Engineer: The target is an OmpA family protein from Sphingomonadales: MLSVVTMLGACDDRPTPRSLKDQPSLFREKADAPVSRFAPTASDEALSVGDPKSSFNEAQMPGSMFRAAEVAPERLALTGALLSELKARQVDDQSIVVDLPADVLFDFDKAELRRDSQEPLSKSAQLIASYPNAALVVNGHTDAVGKDAYNDNLSRKRARAVADWIERETGRTPTAAGFGKRRPIAPNAQPDGSDDPQGRQRNRRVEILIRPLTP

The starting minibinder is: MSVEEAKRKLEEFKEELTLDPPPRVEEDSYEDGDERIQVAKLVFKDEDGNYLFVLVEIDPEGEADVSVQSDGVNVNVEEIRRRVEELLSR

Modelled complex:
Amino acid sequence: MLSVVTMLGACDDRPTPRSLKDQPSLFREKADAPVSRFAPTASDEALSVGDPKSSFNEAQMPGSMFRAAEVAPERLALTGALLSELKARQVDDQSIVVDLPADVLFDFDKAELRRDSQEPLSKSAQLIASYPNAALVVNGHTDAVGKDAYNDNLSRKRARAVADWIERETGRTPTAAGFGKRRPIAPNAQPDGSDDPQGRQRNRRVEILIRPLTP
Amino acid sequence: MSVEEAKRKLEEFKEELTLDPPPRVEEDSYEDGDERIQVAKLVFKDEDGNYLFVLVEIDPEGEADVSVQSDGVNVNVEEIRRRVEELLSR
């Protein structure tokens, strides 16, 4: 009997099933790193096509230095490199935001930092050092599973873990908050109601905010 | 219902699944305002990042709420949620 027959079922054990109105996708043969290394380099491609401004909110770092007056002259080159490498963005209130994927920082459903989370955290700490007088905020976010309170608790613990790490590494004390699933940056589901695992992965994140100086 | 009873039902449900490595049934809790919510959960994750997660949240009155999430596993999430709800109601 041919394994090909199972392919007619629309959902399948093939890496390229196209079925997919069904939740139970068989195997998502993909590497579990779906370009998640902060390489939404797709953002660079979007840049090159002259997109409308809305897509620039996350990938807008074409080498611009954010709030350069706060940065010591000897740190300007390093800070520019870190802003680019971390894909940092500046939002409407002038905060600098770094999004760290939760899947890089934590194991599934856990709030303890993985041992191999050190590199993105260390780079974030170096960026933070370039803005020595700014208040720091760490916000945790999850995807759509569970009640709001469960997700609020998990995201709060995750934000606290990152904030505590920053404090130990830098001596600075961020405030930490968890927002659960209430602040998605990507859809958790497709328009037809089916699951959107890539959107959920983007929503699982910790934001580190370098707040603006008060006027 | 109690979190211990929910864990037993998830162990029963675990036997209806053929997953490798076998899922684990775990217990947790958290605070929601002044209420302490007990949690029983079934967790499967393999080396490729495929997962199935079943969460049973039990309020102080013993009412259970079931949530299911999966990625890469050949299961119907709504069918799993319904099946777990059936087990909990018995």
């Amino acid at each position: 009997m041919l394994s090909v027959v199972t392919m007619l079922g629309a959902c399948d054990d093939r890496p390229t099933p196209r079925s997919l109105k069904d939740q139970p996708s068989l195997f998502r043969e993909k590497a579990d790193a779906p370009v998640s290394r902060f390489a939404p380099t797709a953002s660079d491609e979007a840049l090159s096509v002259g997109d409308p401004k809305s897509s620039f909110n996350e990938a807008q770092m074409p080498g611009s230095m954010f709030r350069a007056a706060e940065v010591a002259p000897e740190r300007l080159a390093l800070t520019g490199a870190l802003l680019s490498e971390l894909k940092a963005r500046q939002v409407d209130d002038q905060s600098i935001v770094v999004d760290l994927p939760a899947d890089v920082l934590f194991d599934f459903d856990k709030a303890e930092l993985r041992r191999d989370s050190q590199e993105p955290l260390s780079k974030s700490a170096q960026l933070i050092a370039s803005y020595p007088n700014a208040a720091l905020v760490v916000n945790g976010h999850t995807d759509a599973v569970g009640k709001d309170a469960y997700n609020d608790n998990l995201s709060r613990k995750r934000a606290r873990a990152v904030a505590d790490w920053i404090e130990r590494e830098t001596g600075r004390t961020p405030t930490a908050a968890g927002f659960g699933k209430r602040r998605p940056i990507a859809p958790n589901a497709q328009p037809d109601g089916s699951d959107d695992p890539q959107g959920r992965q983007r929503n699982r994140r910790v934001e580190i905010l370098i707040r603006p100086l008060t006027p | 219902m109690s979190v211990e009873e929910a864990k037993r039902k998830l162990e029963e449900f675990k036997e209806e699944l053929t997953l490798d490595p076998p899922p684990r049934v775990e217990e947790d809790s958290y605070e929601d305002g002044d209420e302490r919510i007990q949690v029983a959960k079934l967790v499967f994750k393999d080396e490729d990042g495929n997962y199935l997660f079943v969460l049973v949240e039990i309020d102080p009155e013993g009412e259970a709420d079931v949530s299911v999430q999966s990625d890469g596993v050949n299961v119907n999430v709504e069918e799993i949620r319904r099946r777990v709800e059936e087990l909990l109601s018995r």

Analyst: Every structure and outcome here is computed, with no experimental confirmation.

Engineer: Binder D65 forms a salt bridge with target K147, and S70 grazes target D195 and R200. How do D65→K and S70→Y affect recognition?

Analyst: Predicted recognition looks essentially the same, so neither is kept. K65 has no steady partner, but the binder shifts and Y70 rests against target L20. That and other new contacts nearby may offset the lost bridge.

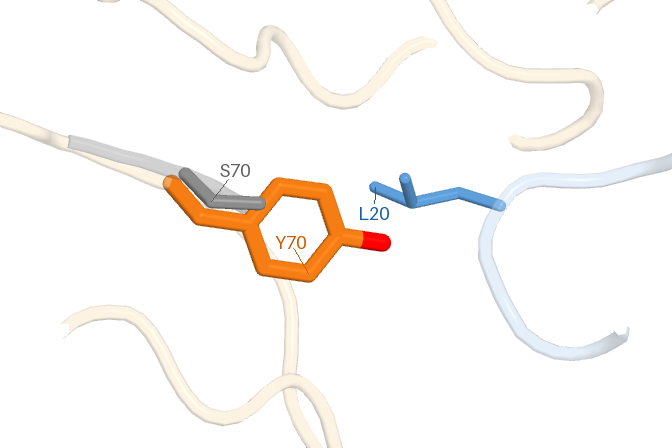
Binder S70→Y near target L20, with poses overlaid, the old side chain gray, the new one orange and target residues blue. Only one of the repeated predictions is pictured each time, with dashes for its possible hydrogen bonds; the discussion ignores those that don't recur across predictions.

Engineer: Binder E26 pairs with target K110, and L55 lies against target Y150. Say whether E26→M with L55→I hurts or helps.

Analyst: It hurts predicted binding badly, leaving no reliable placement. Methionine lacks the charge, and isoleucine branches nearer the backbone; either could be responsible.

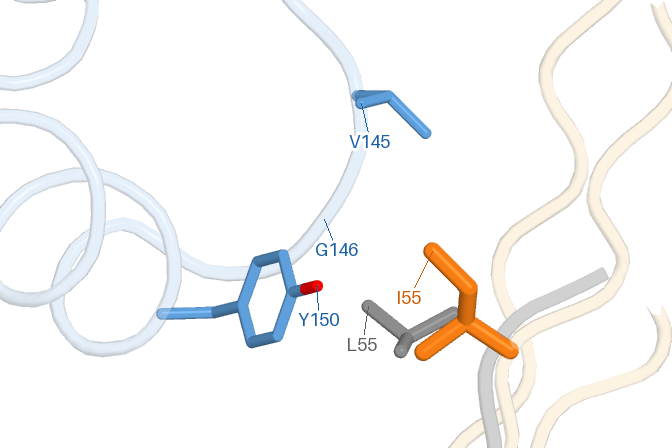
Binder L55→I, overlaid on the earlier pose, with target V145, G146 and Y150.

Engineer: Binder E57 touches target K147 and hydrogen-bonds to its backbone. Would E57→F beat the current lead?

Analyst: Probably not; it is predicted to fall far short, with no trustworthy pose. Phenylalanine cannot make that hydrogen bond and offers the lysine no opposite charge.

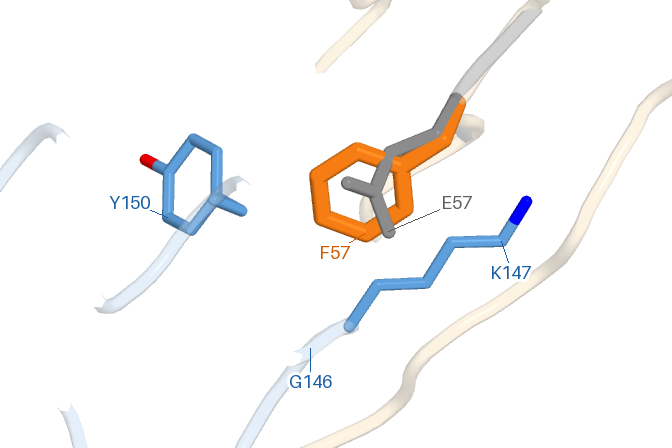
Binder E57→F, overlaid on the earlier pose, with target G146, K147 and Y150.

Engineer: Binder Y30, on the first strand, covers target A149, Y150 and N153. What does Y30→T do to recognition?

Analyst: Predicted recognition suffers, and the docking becomes uncertain. Threonine is probably too small to cover that helical surface.

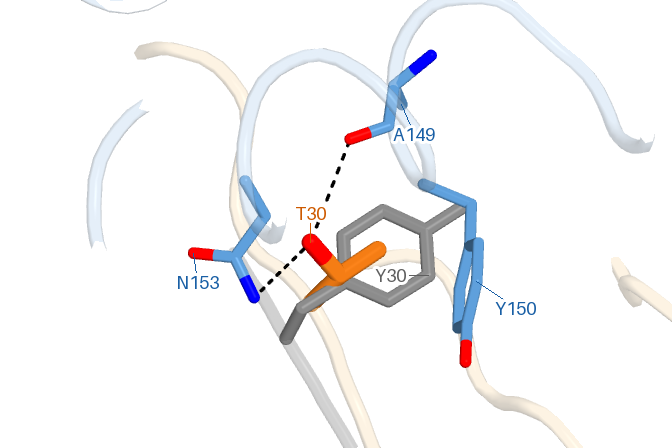
Binder Y30→T with target A149, Y150 and N153.

Engineer: Back to binder L55, which meets target Y150 from the third strand. Does L55→A hurt or help?

Analyst: It hurts greatly in the prediction, and no dependable pose emerges. This edit stands alone, suggesting that the tyrosine needs a nonpolar partner with more reach.

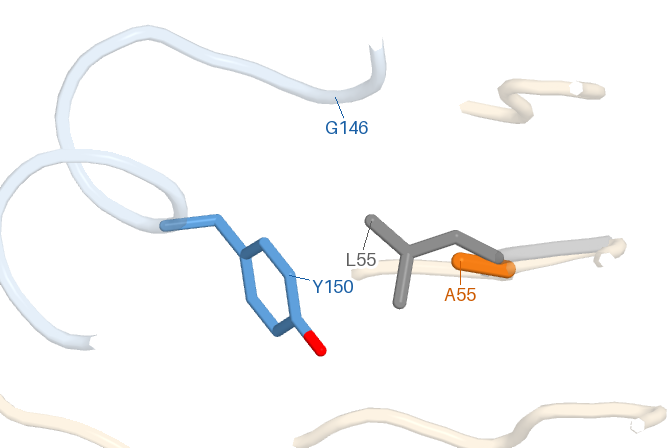
Binder L55→A, overlaid on the earlier pose, with target G146 and Y150.

Engineer: Binder E26 and E57 engage target K110 and K147, respectively. Would E26→N with E57→Q outdo the current lead?

Analyst: Probably not; the mutant is predicted to be far weaker, its placement unresolved. Amides can still hydrogen-bond, so lost charge is a plausible cause, though the edits cannot be separated.

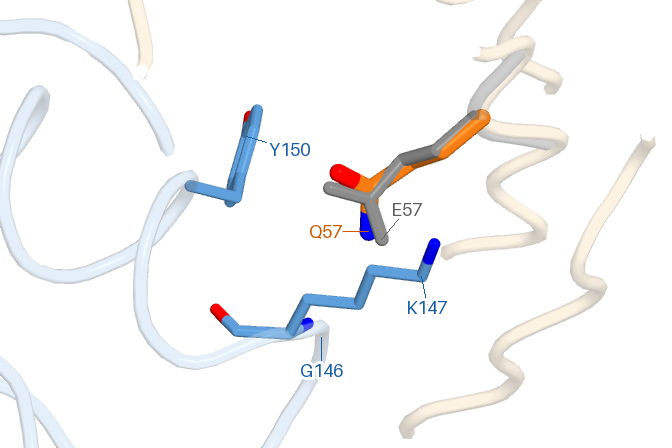
Binder E57→Q, overlaid on the earlier pose, with target G146, K147 and Y150.

Engineer: How does E57→W affect recognition, given that binder glutamate's hydrogen bond to target K147?

Analyst: Predicted recognition suffers severely, without a credible pose. Phenylalanine, glutamine and tryptophan all lack the carboxylate, which this spot seems to need.

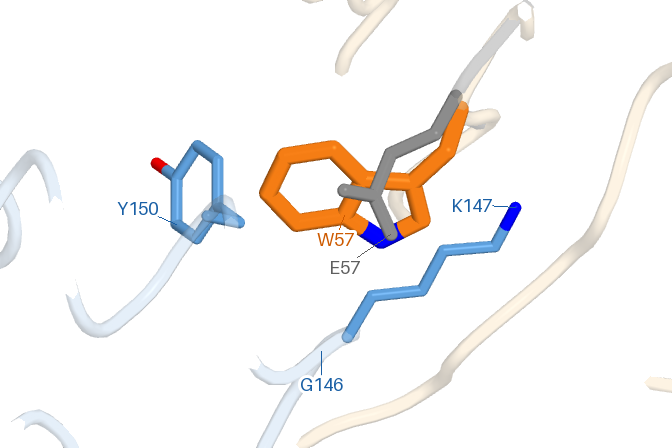
Binder E57→W, overlaid on the earlier pose, with target G146, K147 and Y150.

Engineer: Binder S29 has no lasting contact with the target. Does S29→P hurt or help?

Analyst: It hurts predicted binding and leaves the pose in doubt. Contacts don't explain this, but proline may distort the strand carrying binder Y30.

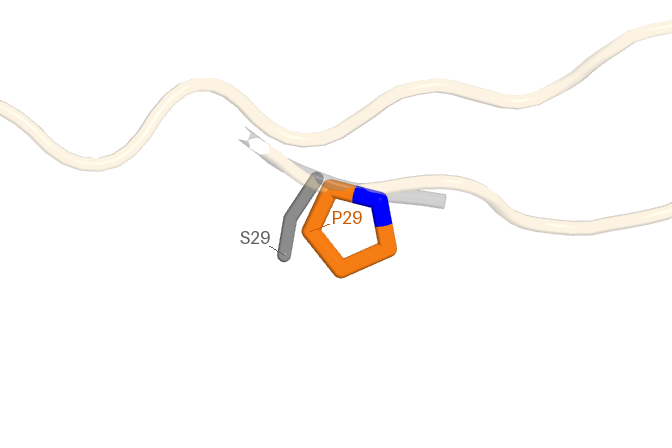
Binder S29→P, overlaid on the earlier pose, with no target residue close enough to draw.

Engineer: Binder L55 leans on target Y150, while V75, in a loop, brushes target Q23. Would L55→V with V75→I beat the current lead?

Analyst: Probably not; it is expected to trail by a wide margin, with no convincing placement. V75→I may contribute, but valine, like alanine and isoleucine, may fit the tyrosine less well than leucine.

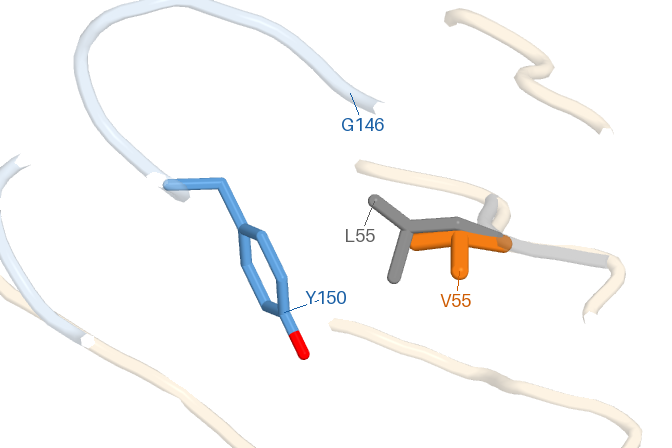
Binder L55→V, overlaid on the earlier pose, with target G146 and Y150.

Engineer: What happens to recognition when D65→W replaces the binder's aspartate that pairs with target K147?

Analyst: Predicted recognition suffers, and the pose is unreliable. The mutant with lysine here lost the same bridge and held level, so tryptophan's bulk may matter, or S70→Y may have compensated there.

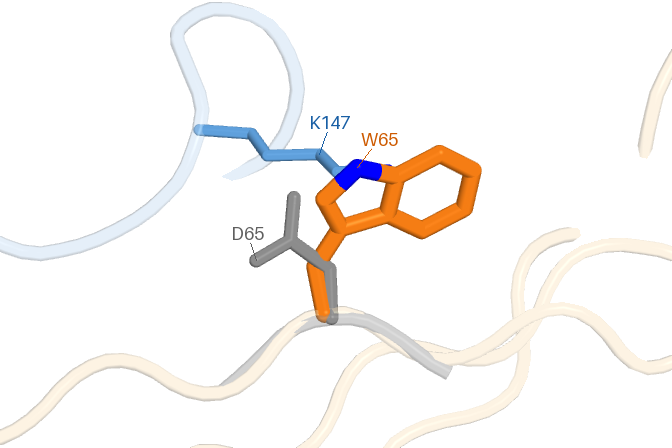
Binder D65→W, overlaid on the earlier pose, with target K147.

Engineer: Binder Y51 touches target F108 and hydrogen-bonds to target R200. Say whether Y51→I hurts or helps.

Analyst: It helps predicted binding, and this mutant becomes the current lead. I51 keeps the F108 contact. The binder shifts, and its D71 forms a salt bridge with R200, despite nearing the like-charged target D195. The smaller side chain may make room for that pairing.

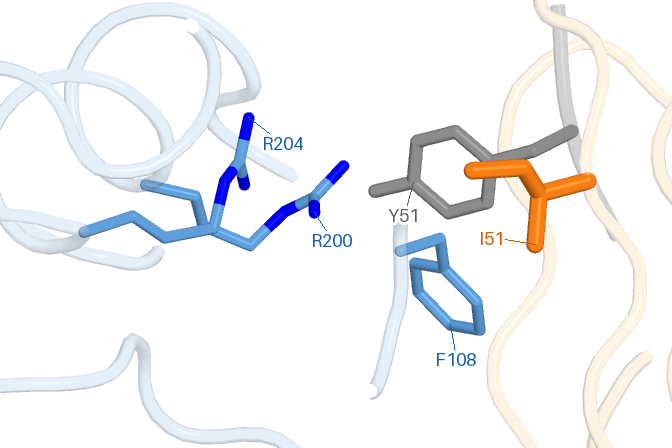
Binder Y51→I with target F108, R200 and R204.

Engineer: Binder F53 sits against target F108 and D109, and L55 against target Y150. Would adding F53→R and L55→M beat the current lead?

Analyst: Most likely, yes, by the prediction, so both are carried forward. In a different pose, R53 keeps both contacts and adds a salt bridge to D109, while M55 still meets Y150. Arginine plausibly suits this mixed aromatic and acidic patch, and flexible methionine preserves nonpolar reach, but neither edit is isolated.

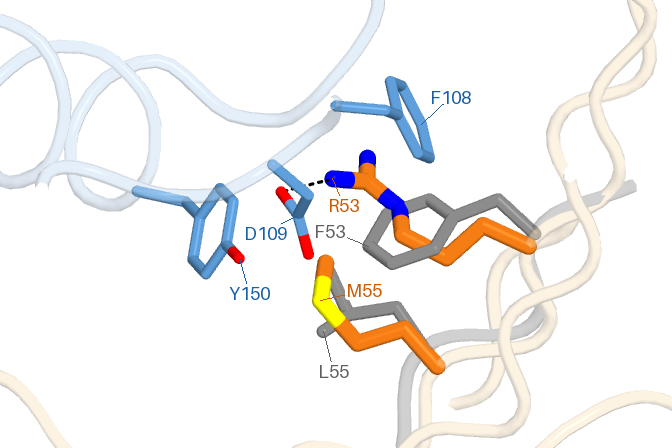
Binder F53→R and L55→M, with poses overlaid, beside target F108, D109 and Y150.

Engineer: Neither binder L19 nor S67 touches the target consistently. How do L19→V and S67→E affect recognition?

Analyst: Predicted recognition looks essentially unchanged, so the current lead stays. The pose shifts, with V19 skimming target P17, L20 and Q23, and E67 skimming target G146 and K147. Other binder residues also reach L20 and Q23, apparently to little net effect.

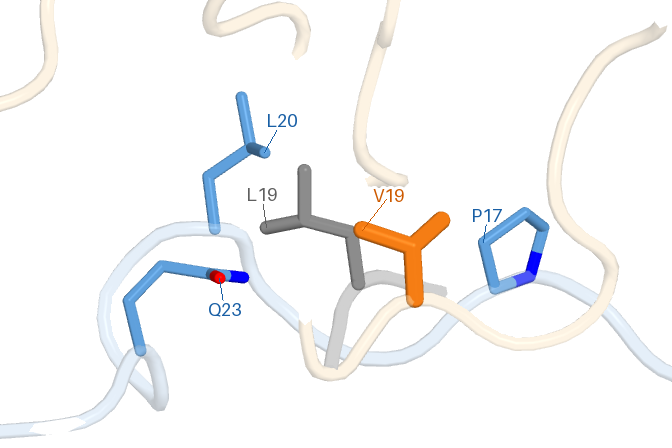
Binder L19→V, with poses overlaid, beside target P17, L20 and Q23.

Engineer: Binder D48, in a loop, grazes target K30, and Q69 contacts target F108 and V145. Does D48→E with Q69→H hurt or help?

Analyst: It helps in the prediction, and both join the current lead. The pose changes, with E48 just reaching target R18 and H69 resting on V145. These contacts don't clearly explain the gain or show which edit matters.

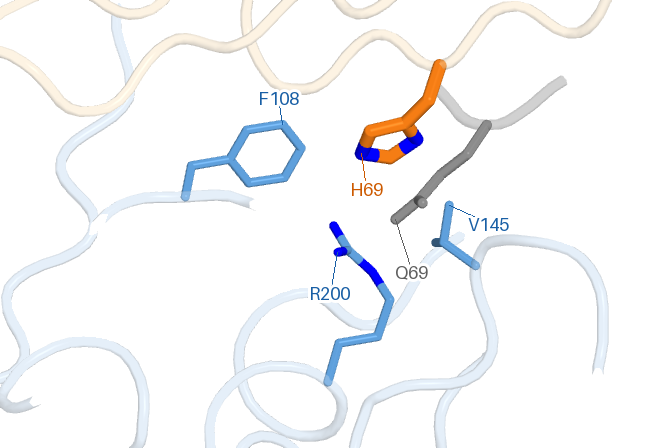
Binder Q69→H with target F108, V145 and R200.

Engineer: Binder E26 bridges to target K110, and S29 now brushes target N153 and K157. Would E26→P with S29→G beat the current lead?

Analyst: Probably not; it is predicted to fall far short. The pose shifts, P26 only grazes K110, and G29 keeps serine's faint contacts. The salt bridge is gone, and both new residues tend to destabilise strands, so either edit could contribute.

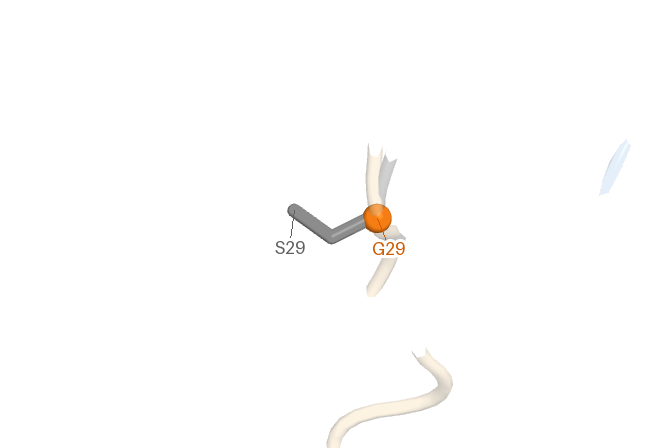
Binder S29→G, with poses overlaid and no target residue close enough to draw.

Engineer: Which design is best overall?

Analyst: The one carrying D48→E, Y51→I, F53→R, L55→M and Q69→H, which is predicted to bind far better than the start, with a confidently modelled interface: MSVEEAKRKLEEFKEELTLDPPPRVEEDSYEDGDERIQVAKLVFKDEEGNILRVMVEIDPEGEADVSVHSDGVNVNVEEIRRRVEELLSR

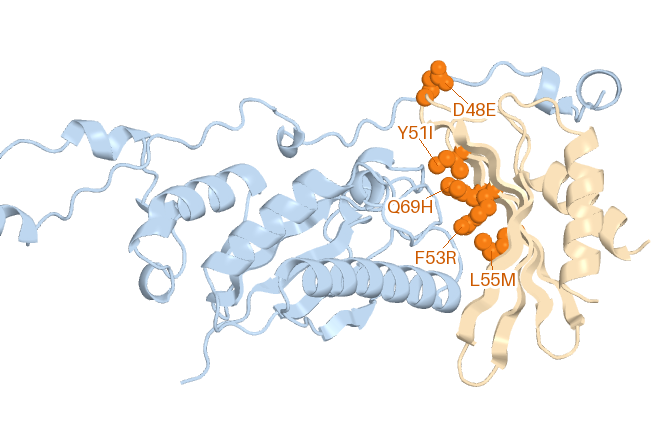
The final complex, with the target pale blue, the binder pale orange and changed side chains as orange spheres.

Engineer: What does this target want from a binder?

Analyst: The predictions favor a sheet with a largely nonpolar centre. Binder Y30 and leucine or methionine at 55 cover target Y150, V43 and I51 meet target F108, and H69 meets target V145.

Around that, they favor complementary charges: binder K41 and R53 for target D109, E57 and D65 for target K147, E26 for target K110, D28 for target K157, and D71 for target R200. Several of these were never edited, and E26 never alone.

They argue against losing the acid at binder position 57, shrinking 30, placing short or beta-branched residues at 55 or tryptophan at 65, and putting proline, or possibly glycine, in the first strand.